# Shaping a minibinder against a Vibrio Mor family protein

A helical histidine, its ring able both to pack and to hydrogen bond, was the landmark of this site on a Mor transcription activator family protein from Vibrio. The effects described here were judged at the interfaces of computer-predicted structures, with neither structures nor outcomes measured.

Target sequence: MKTSNITQTSILDNLDTTIMPKQVQELIELLGVNEAYEFICQFGGQVKYIAKSPQRTSLKTVIKPENLAVLCAHFGGITLEVPKREHFDRQIRNLQIKQASVDGASRSELALKYNLSIRQIGNIKNK

Starting binder, 65 residues: SIKRNVRQAMKTVRRYMKNNNIKVSKKDMKKIKKRVSKYAKKNPKKATYFSLLYKAMQELFKVLQ

This is the structural model for those sequences.
């Protein structure tokens, strides 16, 4: 059974952001890791025009007003290629695998659950 | 440097104000810069351009209230 409500948020605090692409790091510094991840989950891999004014963008449905103002201040008038979410998802997956291994899951169980080879599971555990 | 990051954050704030037709007195702009600079000195590990931009925008909206 999965813990339902805060597991993703606490795991985001444990990510190694220093190995992510520089643009991802900048978004994390600008918005915080939670709102950067939410933004990237919704728009990752898309090309997105960032309006100069917060009232001229639909991003207000995803981003808190204070953070949206900062996005518009920094990126306003620029078409942004939003980074893909893979930079977060791979680390999240690997942390989940490590925790499940500590909790007693076998390499075979993890390989099946995450669609990885047993060797890949072993490599993740030993990191 | 901290001084450069404050300057860049304030430059971005002024651009935002122009783009959004926001007008603030010179005295209030100096107050905002002073508060951002004070924050940067108290929090040198958080004195990046992006963190100072966020702080500067908070200070701008306080002035506009």
């Amino acid at each position: 059974m999965k813990t339902s409500n805060i597991t993703q948020t606490s795991i985001l605090d444990n990510l190694d952001t220093t190995i992510m692409p520089k643009q991802v790091q900048e978004l994390i510094e600008l918005l915080g890791v939670n709102e950067a991840y939410e933004f990237i989950c919704q728009f990752g891999g898309q090309v997105k025009y960032i309006a100069k004014s917060p009232q001229r963008t639909s991003l207000k449905t995803v981003i808190k007003p204070e953070n949206l103002a900062v996005l518009c201040a920094h990126f306003g008038g620029i078409t942004l290629e939003v980074p893909k979410r893979e930079h977060f998802d791979r680390q999240i997956r690997n942390l989940q695998i490590k925790q499940a291994s500590v909790d007693g899951a076998s390499r075979s169980e993890l390989a099946l659950k995450y669609n990885l080879s047993i060797r890949q599971i072993g490599n993740i555990k030993n990191k | 440097s901290i001084k450069r990051n404050v300057r860049q954050a304030m430059k971005t704030v002024r651009r935002y104000m122009k783009n959004n037709n926001i007008k603030v007195s010179k005295k209030d702009m100096k107050k905002i810069k002073k508060r951002v600079s004070k924050y940067a000195k108290k929090n040198p590990k958080k004195a990046t351009y992006f963190s100072l931009l966020y702080k500067a925008m908070q200070e701008l909206f306080k002035v506009l209230q």

The binder's third helix surrounded that histidine, H74, with Y49, F50 and L53, while Y54, M57 and F61 covered the target's A69, V70 and A73. From the binder's first helix, T12, R15 and Y16 also met A73, and N19 and N20 reached the target loop carrying K52 and S53. This was the initial working design.

## 1. T12I and N19E

Predicted binding was essentially unchanged by T12I and N19E, so neither was kept. Isoleucine lay against target A73 as threonine had, and glutamate took over asparagine's contact with target K52, with no evident benefit from the opposite charges.

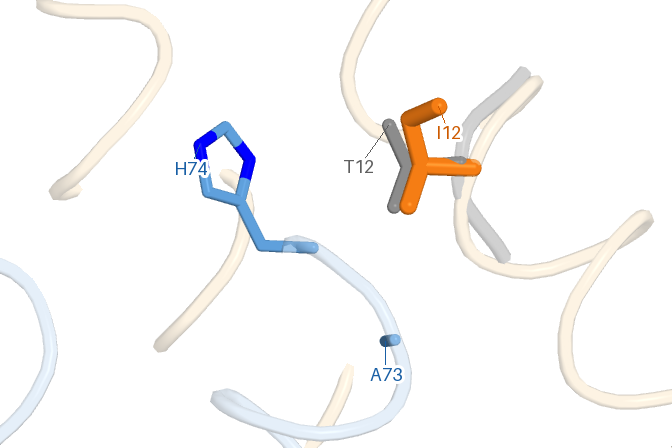
T12I beside target A73 and H74, with the old side chain gray, the new one orange and target residues blue. The close-ups each come from a single predicted structure, whose polar contacts are dashed; the text goes by what most predictions agree on, which may be fewer bonds.

## 2. R15I, N20Q and F50Y

Together, R15I, N20Q and F50Y were expected to reduce affinity sharply and were discarded. I15 lost arginine's hydrogen bond to the target's A73 backbone. However, Q20 preserved the loop contacts and Y50 added a hydrogen bond to target E26, leaving the size of the drop unexplained.

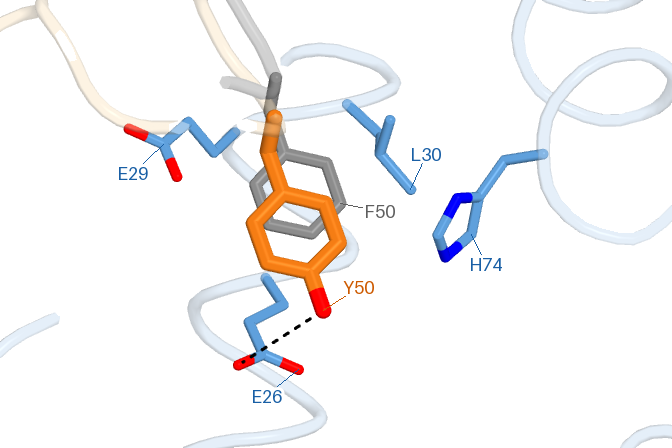
F50Y among target E26, E29, L30 and H74.

## 3. R15Y, N20D and F50L

The R15Y, N20D and F50L mutant had reduced predicted binding and was set aside. Y15 lost the bond to target A73, and D20, lacking asparagine's amide donor, lost the one to the target's K52 backbone. L50 fell short of target L30, and binder Y49 left H74. Any of these losses may have contributed.

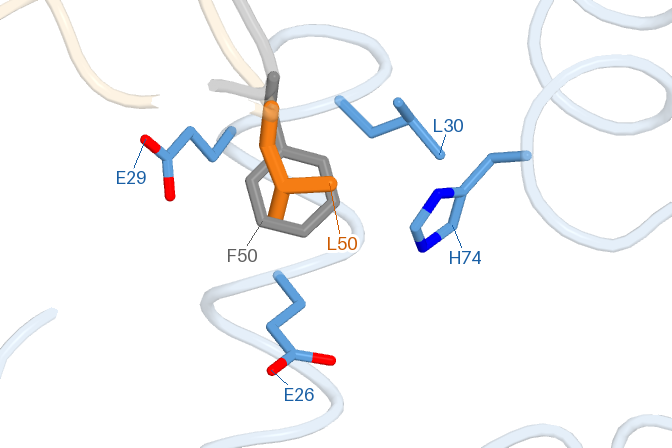
F50L with target E26, E29, L30 and H74.

## 4. Y16I and N19E

Y16I with N19E greatly reduced predicted binding, and the working design stood. The mutant could not be placed reliably on the target. Tyrosine had spanned target P54, A69, C72 and A73, and since N19E had been tolerated in mutant 1, losing that broad ring was the likelier cause.

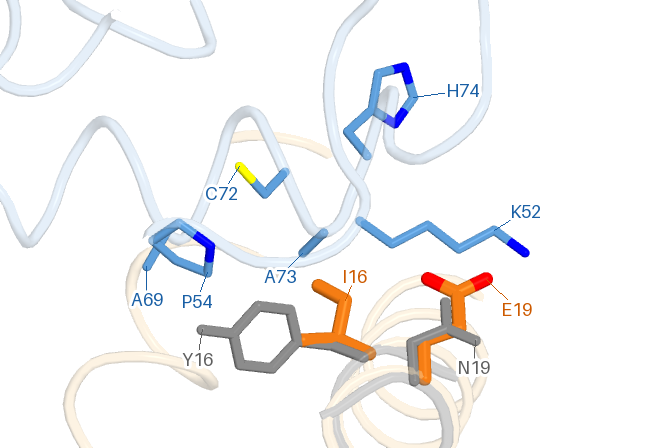
Y16I and N19E laid onto the earlier pose, near target K52, P54, A69, C72 and A73.

## 5. R15F, N20W and Y54I

Predicted binding fell steeply with R15F, N20W and Y54I, which were dropped. The original side chains had hydrogen bonded to target A73, K52, S53 and N67. Their more hydrophobic replacements may have forfeited those bonds, but there was no dependable pose to confirm this.

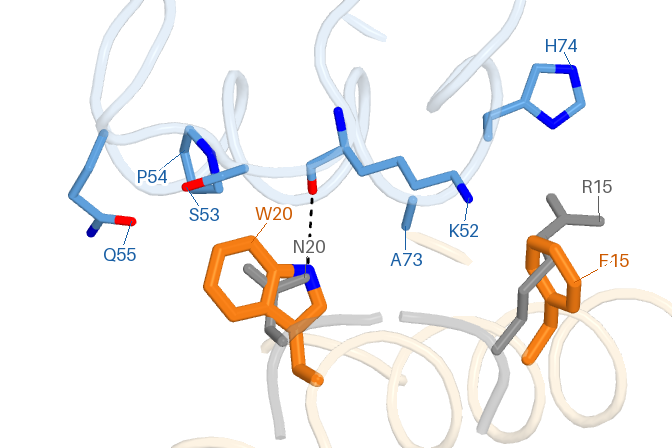
N20W and R15F near target K52, S53, P54 and A73.

## 6. N20L and L53E

N20L and L53E were expected to reduce affinity and were not adopted. L20 touched target S53 and P54 but could not make asparagine's hydrogen bonds. E53 reached target L30 and bonded to H74, while binder Y49 lost its own bond to H74 and Y16 left target C72. The new contacts apparently did not repay the losses.

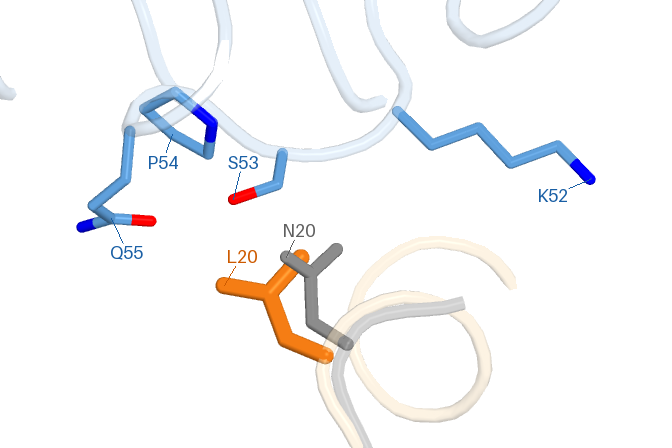
N20L beside target K52, S53, P54 and Q55.

## 7. R15K and F50Y

R15K and F50Y left predicted binding about level, and neither was retained. Lysine found no stable partner in place of target A73, while Y50 kept phenylalanine's packing and bonded to target E26. The effects may have been small, or may have cancelled.

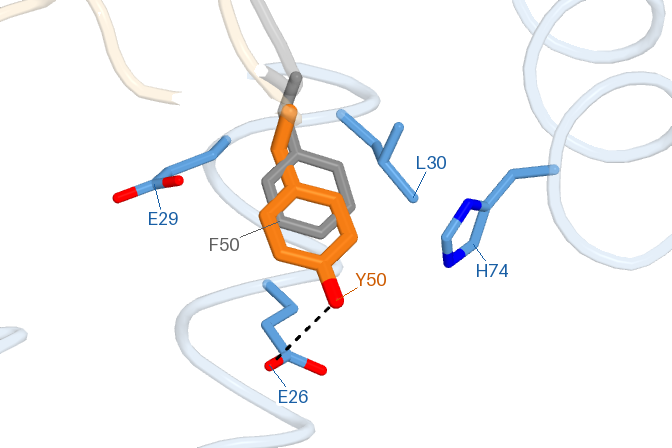
F50Y against target E26, E29, L30 and H74.

## 8. T12R, R15K and Y16H

Combining T12R, R15K and Y16H strongly reduced predicted binding, so the mutant was abandoned. All three original residues had contacted target A73. A long, charged arginine at position 12 might suit that small nonpolar surface poorly, but the pose was too uncertain to assign blame.

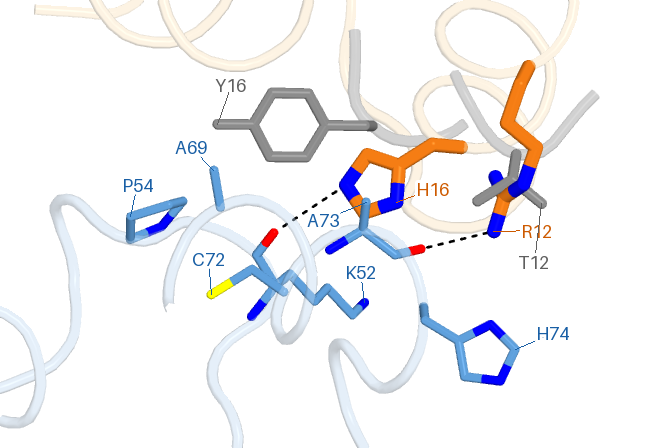
Y16H and T12R near target P54, A69, C72 and A73.

## 9. T48R, F50M and M57W

A large loss of affinity was predicted for T48R, F50M and M57W, and none went forward. No trustworthy pose emerged. Binder T48 had only grazed target E29, whereas F50 and M57 had been well packed. Tryptophan may have been too bulky for methionine's place over target A69, V70 and A73.

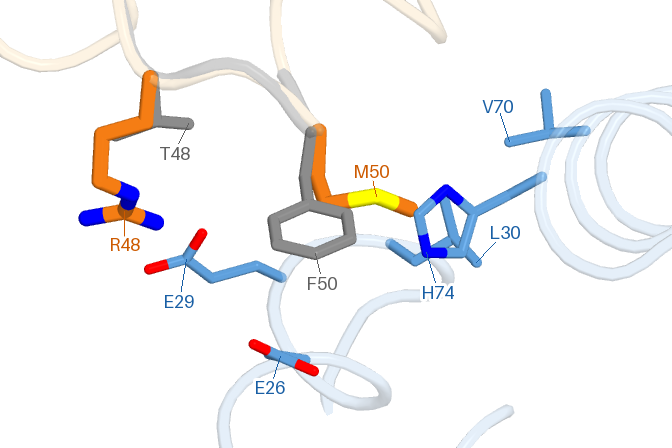
F50M and T48R laid onto the earlier pose, near target E26, E29, L30 and H74.

## 10. Y16L, N20I and F50L

With Y16L, N20I and F50L, predicted binding was much reduced, and the starting sequence remained the working design. The mutant's placement was unresolved. Removing two packed aromatic rings and the amide that held the target loop plausibly weakened both contacting helices at once.

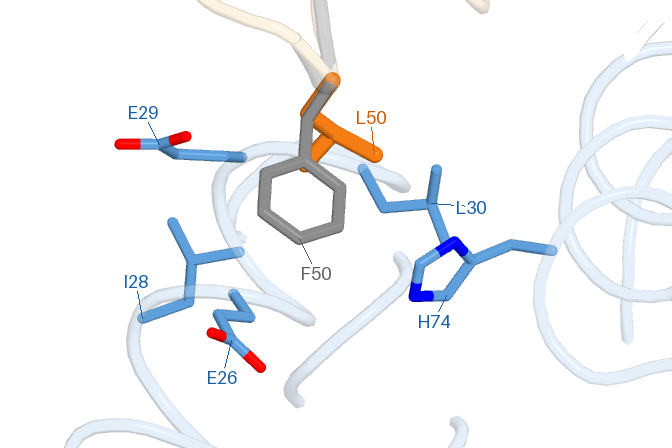
F50L laid onto the earlier pose, near target E26, E29, L30 and H74.

## 11. N19D, F50L and Y54R

N19D, F50L and Y54R improved predicted binding, and this mutant became the working design. Where Y54 had met target N67 and V70, R54 lay against target L30 and L31 and hydrogen bonded to the L31 backbone. Arginine's long stem and polar tip suit such a role, although no swap was tested alone. D19 stayed against target K52, now with a complementary charge. L50 gave up target L30, and binder Y49 lost its bond to H74.

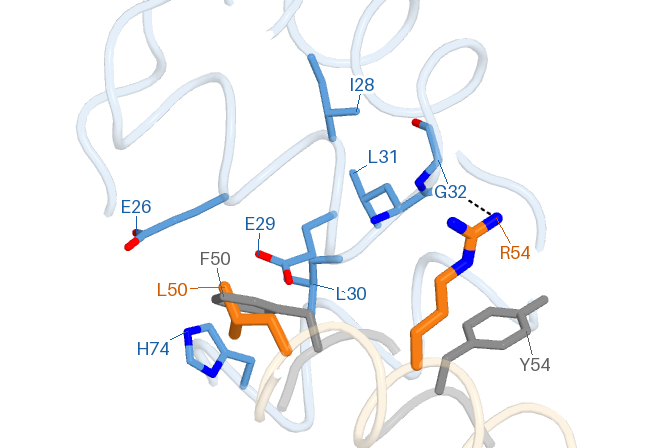
F50L and Y54R with target E26, E29, L30, L31 and H74.

## 12. R15Y and R54T

Little change in affinity was expected from R15Y and R54T, so both arginines stayed. Y15 made no lasting contact, and binder T48 slipped off target E29. T54 lost arginine's packing but bonded to the target's L30 backbone, suggesting that a short polar residue could also serve here.

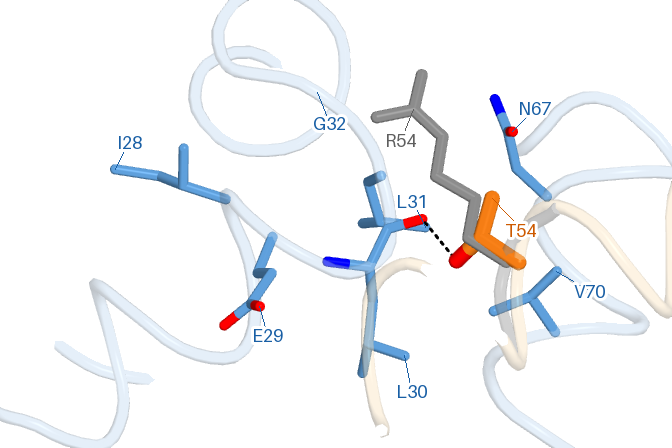
R54T near target E29, L30, L31 and G32.

## 13. Y16H and R54N

Predicted binding held steady with Y16H and R54N, which were not carried forward. The smaller H16 ring kept target P54 and A73 but not A69 or C72, and N54 bonded to the target's L30 backbone. Binder D19 left target K52, and F61 shifted from target A69 to P65. Histidine was thus tolerable at position 16, at least in this setting.

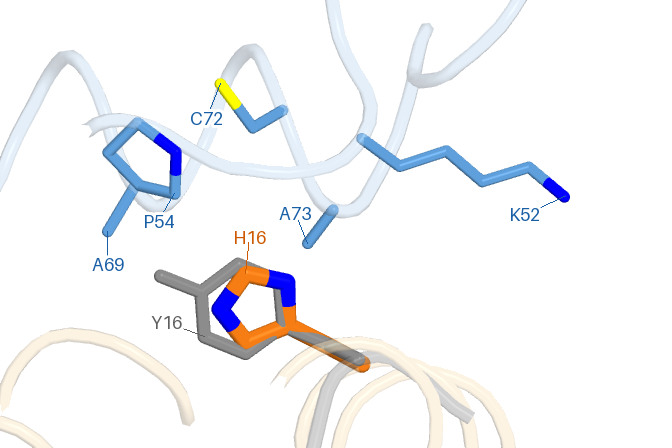
Y16H among target K52, P54, A69, C72 and A73.

## 14. L50F and S51T

L50F and S51T were expected to enhance affinity, and both entered the working design. The restored phenylalanine regained target L30, and binder Y49 recovered its hydrogen bond to H74. Threonine, like serine, only brushed target E29, making the ring the more plausible source of the gain.

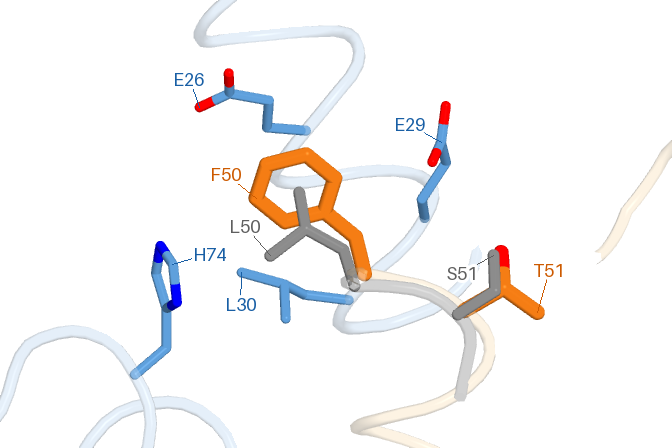
L50F and S51T beside target E26, E29, L30 and H74.

## 15. R15K and T51S

R15K and T51S made no clear difference to predicted binding and were left out. Lysine lost the bond to target A73 and sat near the similarly charged target K52, apparently at little cost. Binder position 51 remained on the fringe of the interface.

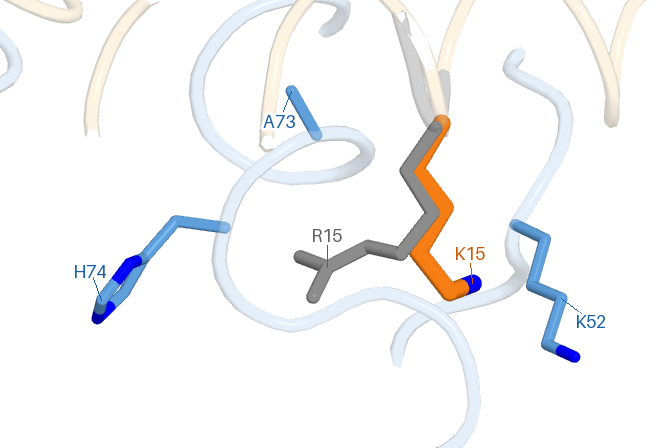
R15K near target K52, A73 and H74.

## 16. N20Q, K41R and F50Y

The N20Q, K41R and F50Y mutant roughly matched the working design in predicted binding and did not replace it. Q20 kept the amide's loop bonds, and position 41 had no consistent target contact either way. Y50 again bonded to target E26, while D19 lost touch with target K52.

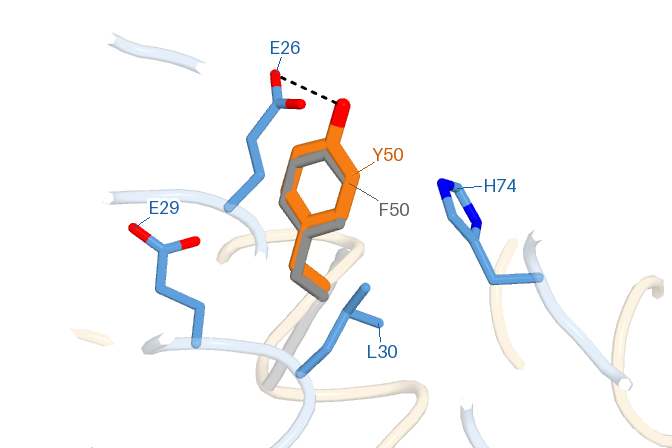
F50Y alongside target E26, E29, L30 and H74.

## 17. D19V and L53M

Predicted binding was reduced by D19V and L53M, and both were rejected. V19 still touched target K52, though without a charge. M53 moved from leucine's target partners, L30 and H74, to V70 and A73. Binder F61 gained target P65, but M57 lost A73 and Y49 lost its H74 bond, suggesting that methionine had unsettled its neighbors.

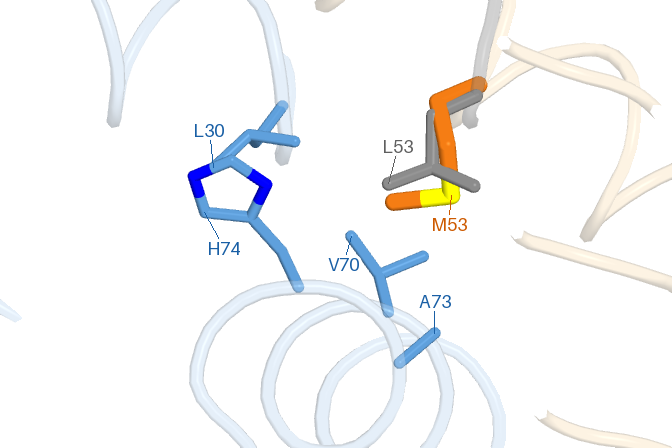
L53M among target L30, V70, A73 and H74.

## 18. T51S and F61L

After T51S and F61L, predicted binding was about the same, and the working design was retained. L61 kept target E66 but lost A69, and S51 still only skimmed target E29. A ring seemed dispensable at position 61.

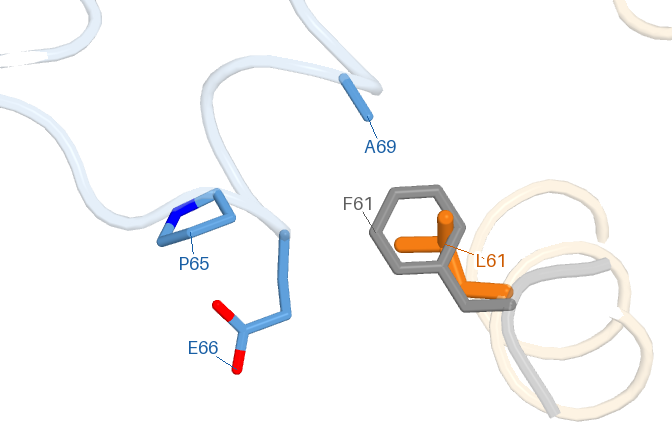
F61L beside target P65, E66 and A69.

## The final design and what the target favored

Mutant 14 was the best overall. It differed from the start by N19D, S51T and Y54R, and had greatly improved predicted binding and a confidently modelled interface.

Final sequence: SIKRNVRQAMKTVRRYMKDNNIKVSKKDMKKIKKRVSKYAKKNPKKATYFTLLRKAMQELFKVLQ

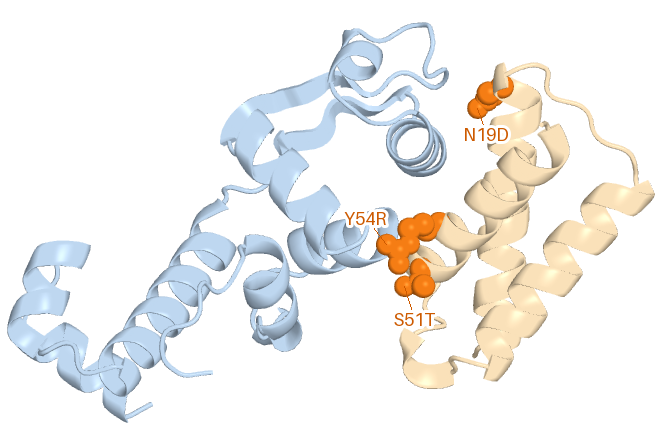
The whole final complex, with the target pale blue, the binder pale orange and side chains that differ from the start as orange spheres.

On the binder's third helix, the predictions favored an aromatic ring at position 50 and leucine at 53, both against target L30 and H74, with Y49 hydrogen bonding to that histidine. They also favored a polar residue at 54 near target L30, whether arginine, threonine or asparagine, and retained M57 over target A69, V70 and A73.

On the first helix, they favored a ring at 16 across target P54 and A73, an amide at 20 bonding to target K52 and S53, and possibly aspartate at 19. Binder positions 51 and 61 accepted modest swaps, as did 15 in some combinations.

The changes to avoid, though tried only alongside others, were aliphatic residues at 16, loss of the amide at 20, glutamate or methionine at 53, and perhaps arginine at 12 or tryptophan at 57.